Antibody Fv replacements against an anti-sigma factor antagonist

The target is an anti-sigma factor antagonist from Candidatus Venteria ishoeyi: MKFHYEQHGNIDLVALSGQLVMANASEIREALKPIIEAGQGKLILNLADVNFMDSSGLSVLISALKAIREKQGEVVLTQITGSVQALIELTQLHQVFKLFADDPAALAYFQNLP

The starting Fv, numbered sequentially along each chain, is: VH: EVQLVQSGAEVKKPGESLKISCKGSGYFLDDDIIHWVRQAPGQRLEWMGSIFVLTGKPAYNQKFKDRFVFSLDTSVSTAYLQISSLKAEDTAVYYCARDLGNGDIYWGQGTTVTVSS VL: DIQMTQSPSSVSASVGDRVTITCSASQGIYSSLNWYQQKPGKAPKLLIYHASNLHSGVPSRFSGSGSGTDFTLTISSLQPEDFATYYCQYNYVVLGTFGGGTKLEIK

Predicted structure:
Amino acid sequence: MKFHYEQHGNIDLVALSGQLVMANASEIREALKPIIEAGQGKLILNLADVNFMDSSGLSVLISALKAIREKQGEVVLTQITGSVQALIELTQLHQVFKLFADDPAALAYFQNLP
Amino acid sequence: EVQLVQSGAEVKKPGESLKISCKGSGYFLDDDIIHWVRQAPGQRLEWMGSIFVLTGKPAYNQKFKDRFVFSLDTSVSTAYLQISSLKAEDTAVYYCARDLGNGDIYWGQGTTVTVSS
Amino acid sequence: DIQMTQSPSSVSASVGDRVTITCSASQGIYSSLNWYQQKPGKAPKLLIYHASNLHSGVPSRFSGSGSGTDFTLTISSLQPEDFATYYCQYNYVVLGTFGGGTKLEIK
Repeated sequence: MKFHYEQHGNIDLVALSGQLVMANASEIREALKPIIEAGQGKLILNLADVNFMDSSGLSVLISALKAIREKQGEVVLTQITGSVQALIELTQLHQVFKLFADDPAALAYFQNLP
Repeated sequence: EVQLVQSGAEVKKPGESLKISCKGSGYFLDDDIIHWVRQAPGQRLEWMGSIFVLTGKPAYNQKFKDRFVFSLDTSVSTAYLQISSLKAEDTAVYYCARDLGNGDIYWGQGTTVTVSS
Repeated sequence: DIQMTQSPSSVSASVGDRVTITCSASQGIYSSLNWYQQKPGKAPKLLIYHASNLHSGVPSRFSGSGSGTDFTLTISSLQPEDFATYYCQYNYVVLGTFGGGTKLEIK
């Protein structure tokens, strides 16, 4: 599992790659926590290269959502494909997270907020 | 300590409805996922679906989309399974399970449902 | 969807024996596999999660191994309280698909 972090002004962008499963879920959750705490409530999770998730992987997304909401912020997802997209739809999380085709679209979304 | 207490056994006739409750000993955490599993007599365990505490959104096994409804009342730390238009094949023990997202899963004691004419 | 096949369907063993139960997935599931113990009239009890992690309060004689498609549950020295039915379970959408079970009986 790879973890890549960039700041775009007051927007935090995190790209994950590989499998989001129990073996790495705690590590990823702990890495996201300080980013969310220090940030301005604008988080992009890029999942382009996430090829598998189990229940622990879903819990990472839920944890991020909870943490960002505590700051009256929002987390959006980008580049979801394959089995991850099917899982997000099955669990109806596409009704909870805004989904964007790519990172530029998500960045534009956050840049146009008040 | 995590405990789940389910409502008592039900004896029903075909066509009736029922609602099983699953109460947690403390508050459900936002990261929790509540699962519903059934086991017909002599059969394997069968996952029916789940409901996410934070979002209130259910995920259903395709087999259980029509007559089975999951819901939550987080103010009383209770999950519900509602079954409508009961059939004899719905005779089973129904379990709720609380998934903490860290690999820990805790089960209720089960609710025996008998559907017979 | 993914099917879980357990083997054997039953096993007869004596106290002190080493017992191995296997579970095969119809396609790769990485390590997303749990093991449960169920006694008659009782809720299932989680033994092993994520293929090899021992759940809290489970005796160390239980161990799990495997990844991908082939998984094993091992009981190193069978105790009288271990006679039960054992299920593997693919944890895809939180609990997912259960295997058919393996009944462990006293010889």

All structures and binding effects here are computed predictions, not measurements.

The heavy-chain I33V mutant scores below the starting design, which remains the baseline. Ile33 in CDR-H1 grazes target Ser59, whereas valine, one carbon shorter, keeps no consistent contact. The extra reach may help fill the interface.

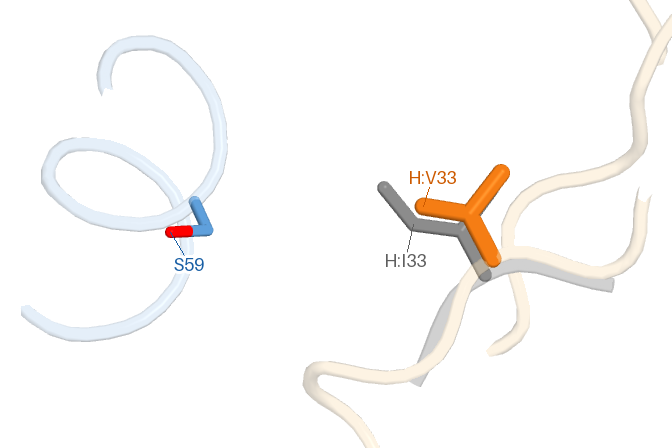
Heavy-chain I33V beside target Ser59, with the old side chain gray, the new one orange and target residues blue. Here and below, any dashes link polar atoms that lie close in one sampled model; the text counts only contacts that most of the models share.

Heavy-chain G101A in CDR-H3 scores level with the baseline and is not kept. Alanine, like glycine, only brushes target Arg29, Ser56 and Ser59. Elsewhere, heavy-chain Asp99 gains a hydrogen bond to target Ser55 while light-chain Ser32 loses one to target Asp54, among other changes that may cancel out.

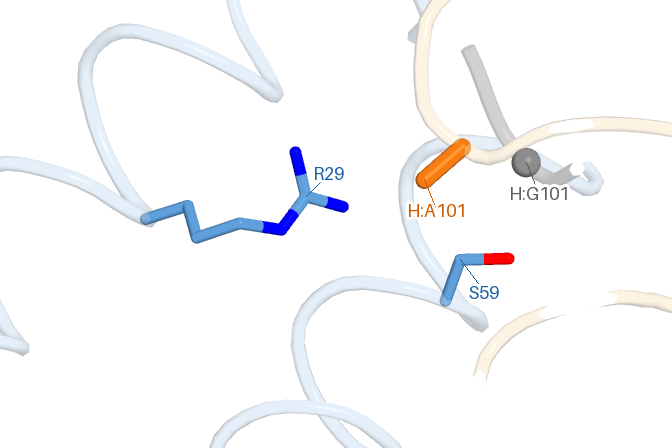
Heavy-chain G101A with target Arg29 and Ser59.

With light-chain Y90E, the modelled interface deteriorates sharply. Tyr90 in CDR-L3 has only slight contact with target Phe52, yet the glutamate mutant cannot be placed reliably on the target. The ring may support the loop in a way that a charged side chain cannot.

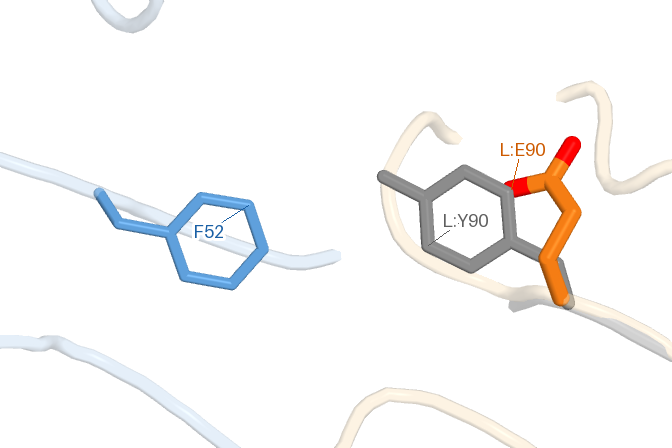
Light-chain Y90E near target Phe52.

Combining heavy-chain N102D with light-chain N53S and N91A leaves the modelled interface about as good as the baseline, and none is retained. Heavy-chain Asp102 skims target Met22 as asparagine did, while light-chain Ser53 loses its faint contact there. Light-chain Ala91 gives up the hydrogen bond to target Ser55 and merely grazes target Asp54, which loses its bond from light-chain Ser32. These bonds seem dispensable, though the replacements could mask one another.

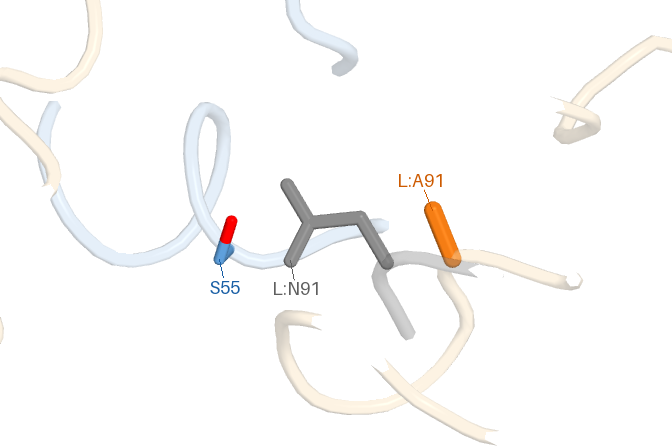
Light-chain N91A with target Ser55.

The light-chain S32F mutant is a poorer predicted binder than the baseline. Ser32 in CDR-L1 hydrogen-bonds to target Asp54; phenylalanine cannot, and lies against target Gln19, Val21 and Phe52 instead. Light-chain Tyr30 loses its contacts with target Gln19 and Phe52. Despite some heavy-chain gains, the new ring appears to displace a neighbor while giving up a polar contact.

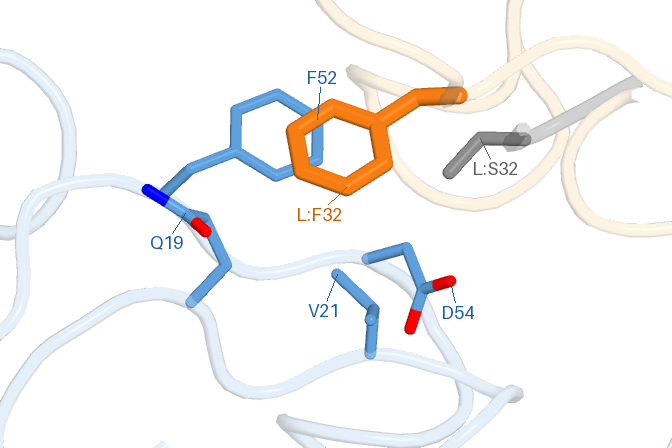
Light-chain S32F among target Gln19, Val21, Phe52 and Asp54.

Light-chain V94L scores far above the baseline and takes its place. Valine in CDR-L3 only brushes target Ser55, but the longer leucine rests against Leu90 and Thr91 on a target helix, probably burying more nonpolar surface. The heavy chain adjusts too: Asp31 gains a hydrogen bond to target Ser59, Thr55 gains one to the target Thr91 backbone, and Leu54 moves from target Leu65 and Lys66 to Val96.

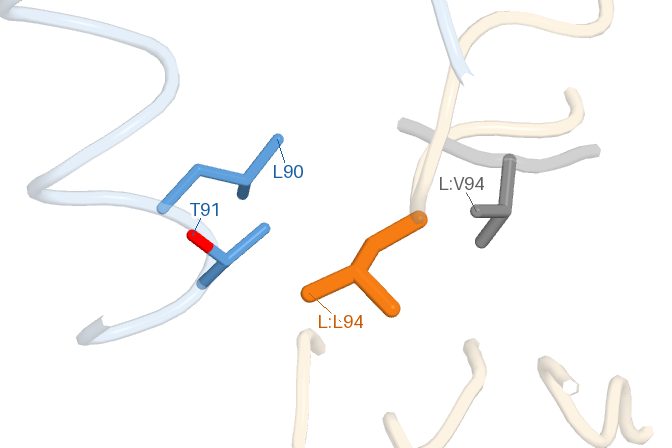
Light-chain V94L with target Leu90 and Thr91, the old binder overlaid on the new pose.

A mutant carrying heavy-chain G101F with light-chain S32T and L95Q falls far below the new baseline. Heavy-chain Gly101 now hydrogen-bonds through its backbone to target Ser55 and Ser56; phenylalanine keeps only the Ser56 bond and presses against target Ser59. Light-chain Thr32 loses a faint contact with target Phe52. Light-chain Gln95 still meets target Leu90, but sets a polar amide against it, and that leucine loses contacts with heavy-chain Lys57 and light-chain Val93. Crowding or poorer hydrophobic matching could be responsible, but no single replacement can be blamed.

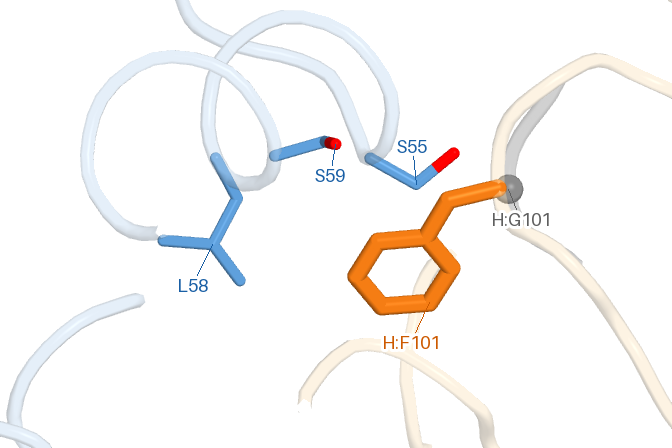
Heavy-chain G101F with target Ser55, Leu58 and Ser59.

On the V94L background, heavy-chain G101A improves the modelled interface and joins the baseline. Alanine retains the backbone hydrogen bond to target Ser56 and loses the one to Ser55, so the contacts do not explain the gain. A methyl group may steady CDR-H3, but since the same replacement was neutral earlier, any benefit seems to depend on its surroundings.

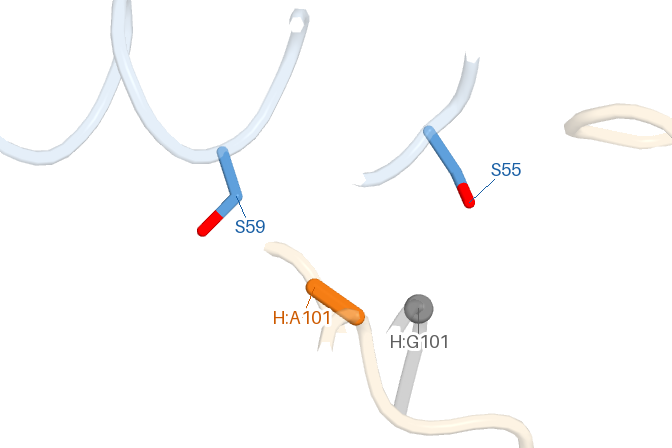
Heavy-chain G101A with target Ser55 and Ser59.

Predicted binding is essentially unchanged by heavy-chain D104E, and the baseline stands. Neither acid at this CDR-H3 position has a lasting contact with the target, and the replacement preserves the charge.

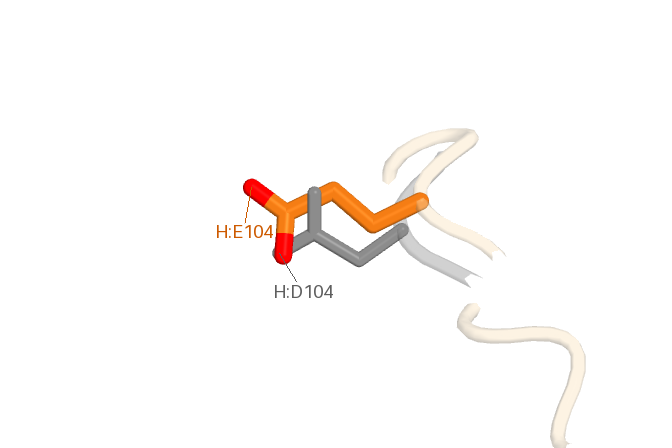
Heavy-chain D104E, with no target residue close enough to draw.

Heavy-chain L29D gives a much poorer predicted binder. Neither residue at this CDR-H1 position engages the target, so the effect is probably indirect: leucine may anchor the loop in a hydrophobic setting that suits a carboxylate badly. Across the interface, light-chain Val93 loses target Leu90, while light-chain Tyr30 picks up target Gln19.

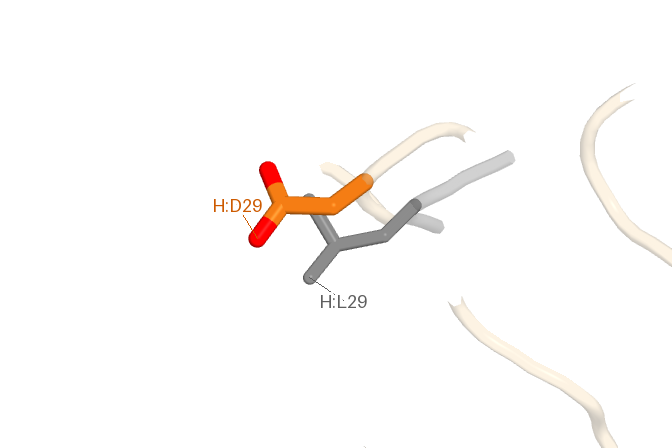
Heavy-chain L29D, with no target residue within drawing range.

The light-chain Y92F mutant scores below the baseline. Tyr92 in CDR-L3 lies against target Phe52 and Asp54 and hydrogen-bonds to the target Met53 backbone. Phenylalanine keeps the ring contacts and adds target Leu87, but the bond disappears, and light-chain Leu95 loses target Leu90. The hydroxyl likely helps fix the ring against this target loop.

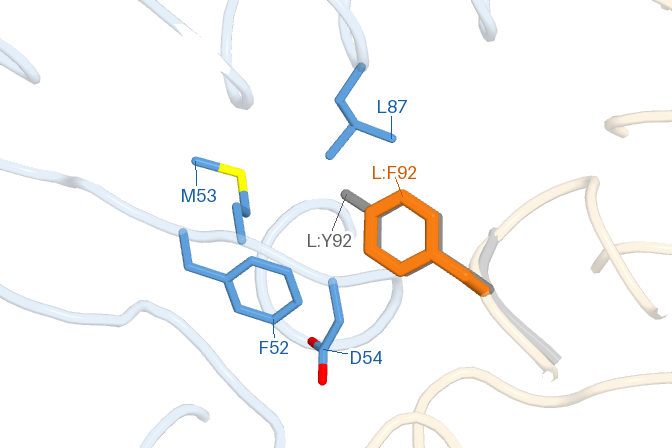
Light-chain Y92F with target Phe52, Met53, Asp54 and Leu87.

The modelled interface deteriorates greatly with light-chain L94W. Tryptophan keeps target Thr91 but exchanges Leu90 for Leu58, and the Fv settles in a different position. Despite new contacts elsewhere, heavy-chain Asp30 loses its salt bridge to target Lys66, and heavy-chain Asp31 its hydrogen bond to target Ser59. The indole is probably too large for the space leucine occupies.

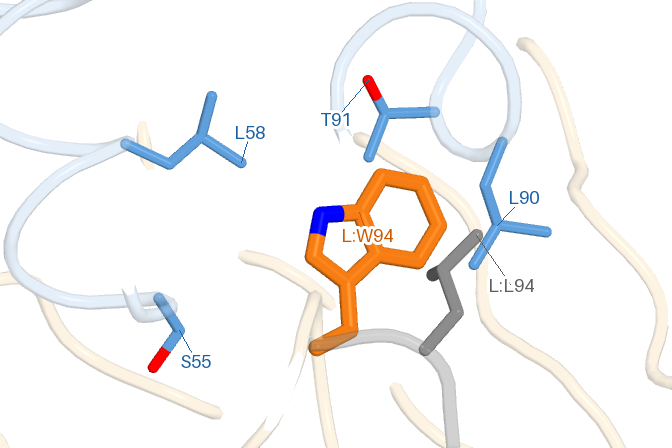
Light-chain L94W with target Ser55, Leu58, Leu90 and Thr91.

Heavy-chain A59F scores far below the baseline. Ala59 in CDR-H2 just reaches target Leu90, whereas phenylalanine leans on target Thr91 and the binder moves. Heavy-chain Asp31 switches its hydrogen bond from target Ser59 to Ser63, and heavy-chain Leu54 loses target Val96. A small residue here may let the Fv sit close to the helix.

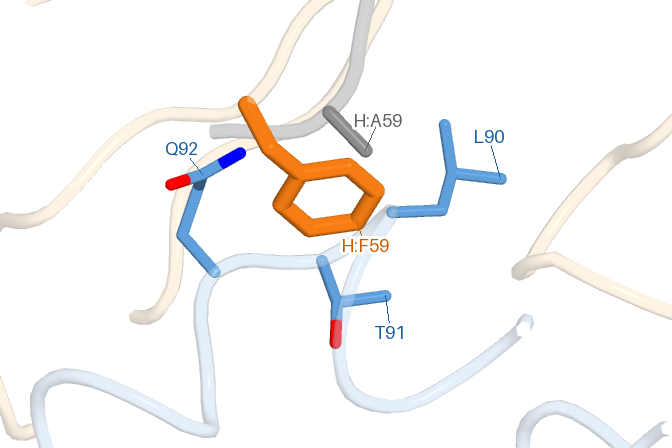
Heavy-chain A59F with target Leu90, Thr91 and Gln92, the old binder overlaid on the new pose.

Together, light-chain S32Y, H55F and G96S make a better predicted binder, and all three enter the baseline. Where serine only grazed target Phe52, Tyr32 lies against target Phe52 and Asp54 and hydrogen-bonds to the latter. Positions 55 in CDR-L2 and 96 in CDR-L3 have no persistent target contact before or after. Tyrosine offers a hydroxyl that the earlier phenylalanine lacked, a plausible source of the gain, but the backgrounds differ and no mutant isolates it.

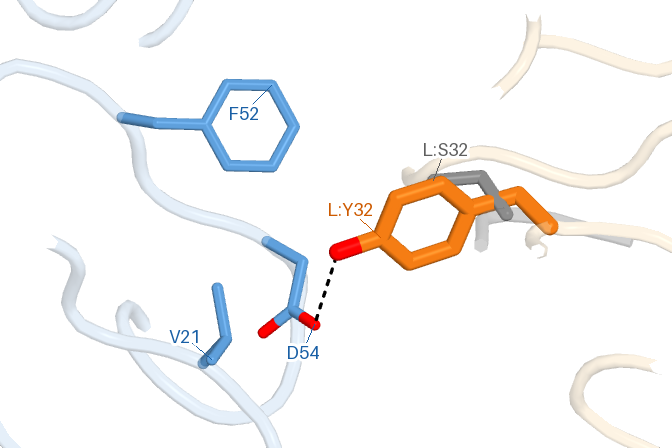
Light-chain S32Y with target Val21, Phe52 and Asp54.

Light-chain L94K drops far below this baseline. The leucine contacts with target Leu90 and Thr91 give way to a complex that cannot be modelled with confidence. Burying a charged amine against this largely nonpolar patch is likely costly.

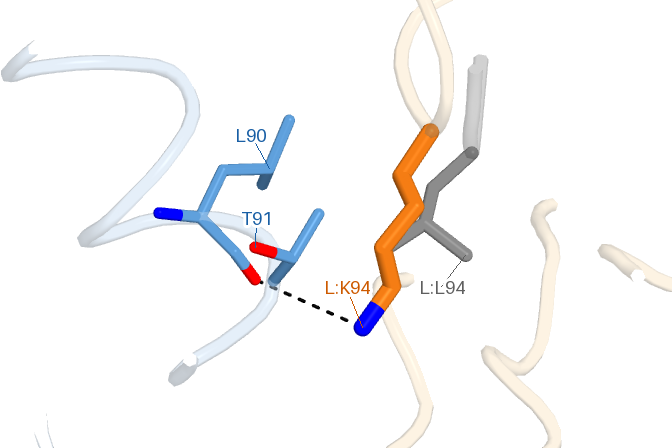
Light-chain L94K near target Leu90 and Thr91.

With light-chain L94F, the mutant is a poorer predicted binder than the baseline. Phenylalanine meets target Leu90 and Thr91 just as leucine does, so the contacts alone do not explain the decline. A flat, rigid ring may fit less snugly than a branched aliphatic chain.

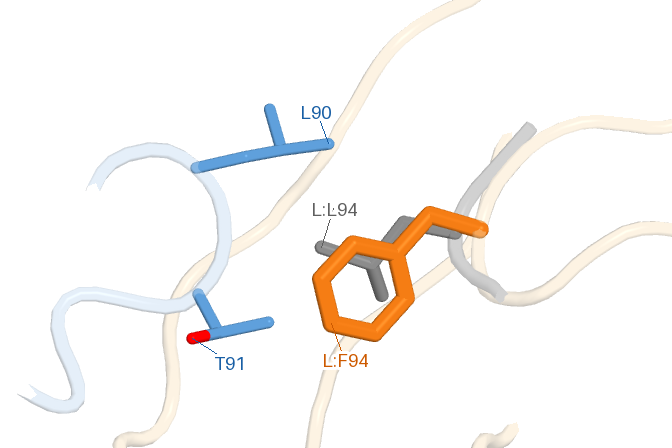
Light-chain L94F with target Leu90 and Thr91.

The best design carries heavy-chain G101A and light-chain S32Y, H55F, V94L and G96S. It scores far above the starting Fv, and its interface is predicted with confidence: VH: EVQLVQSGAEVKKPGESLKISCKGSGYFLDDDIIHWVRQAPGQRLEWMGSIFVLTGKPAYNQKFKDRFVFSLDTSVSTAYLQISSLKAEDTAVYYCARDLANGDIYWGQGTTVTVSS VL: DIQMTQSPSSVSASVGDRVTITCSASQGIYSYLNWYQQKPGKAPKLLIYHASNLFSGVPSRFSGSGSGTDFTLTISSLQPEDFATYYCQYNYVLLSTFGGGTKLEIK

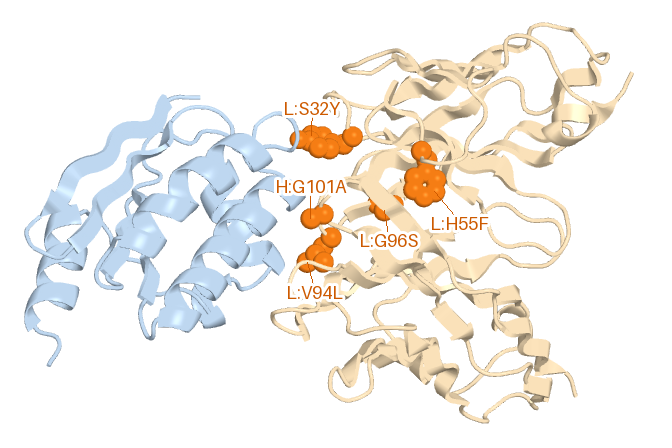
The final complex, with the target pale blue, the binder pale orange and side chains that differ from the start as orange spheres.

The predictions favor a medium-sized aliphatic side chain against target Leu90 and Thr91. At light-chain 94, leucine does best: valine seems too short, aromatic rings fit less well, and lysine is poorly tolerated. Light-chain Val93 and Leu95 extend this patch, while heavy-chain Phe52, Leu54, Thr55 and Lys57 cover target Ile62, Thr91, Gln92 and Val96.

At the target loop from Phe52 to Asp54, the models favor rings that can also hydrogen-bond, clearly at light-chain Tyr92 and more tentatively at light-chain Tyr32. Light-chain Tyr30 adds contact with target Phe52, and light-chain Tyr49 and His50 cover target Met22. Target Ser56 and Ser59 take hydrogen bonds from the heavy-chain Ala101 backbone and heavy-chain Asp31, respectively.

The predictions also favor small residues at heavy-chain 59 and, with less certainty, 101, and keeping isoleucine at heavy-chain 33. They argue against acids in place of heavy-chain Leu29 or light-chain Tyr90, which appear to support the binding loops despite having little or no contact with the target.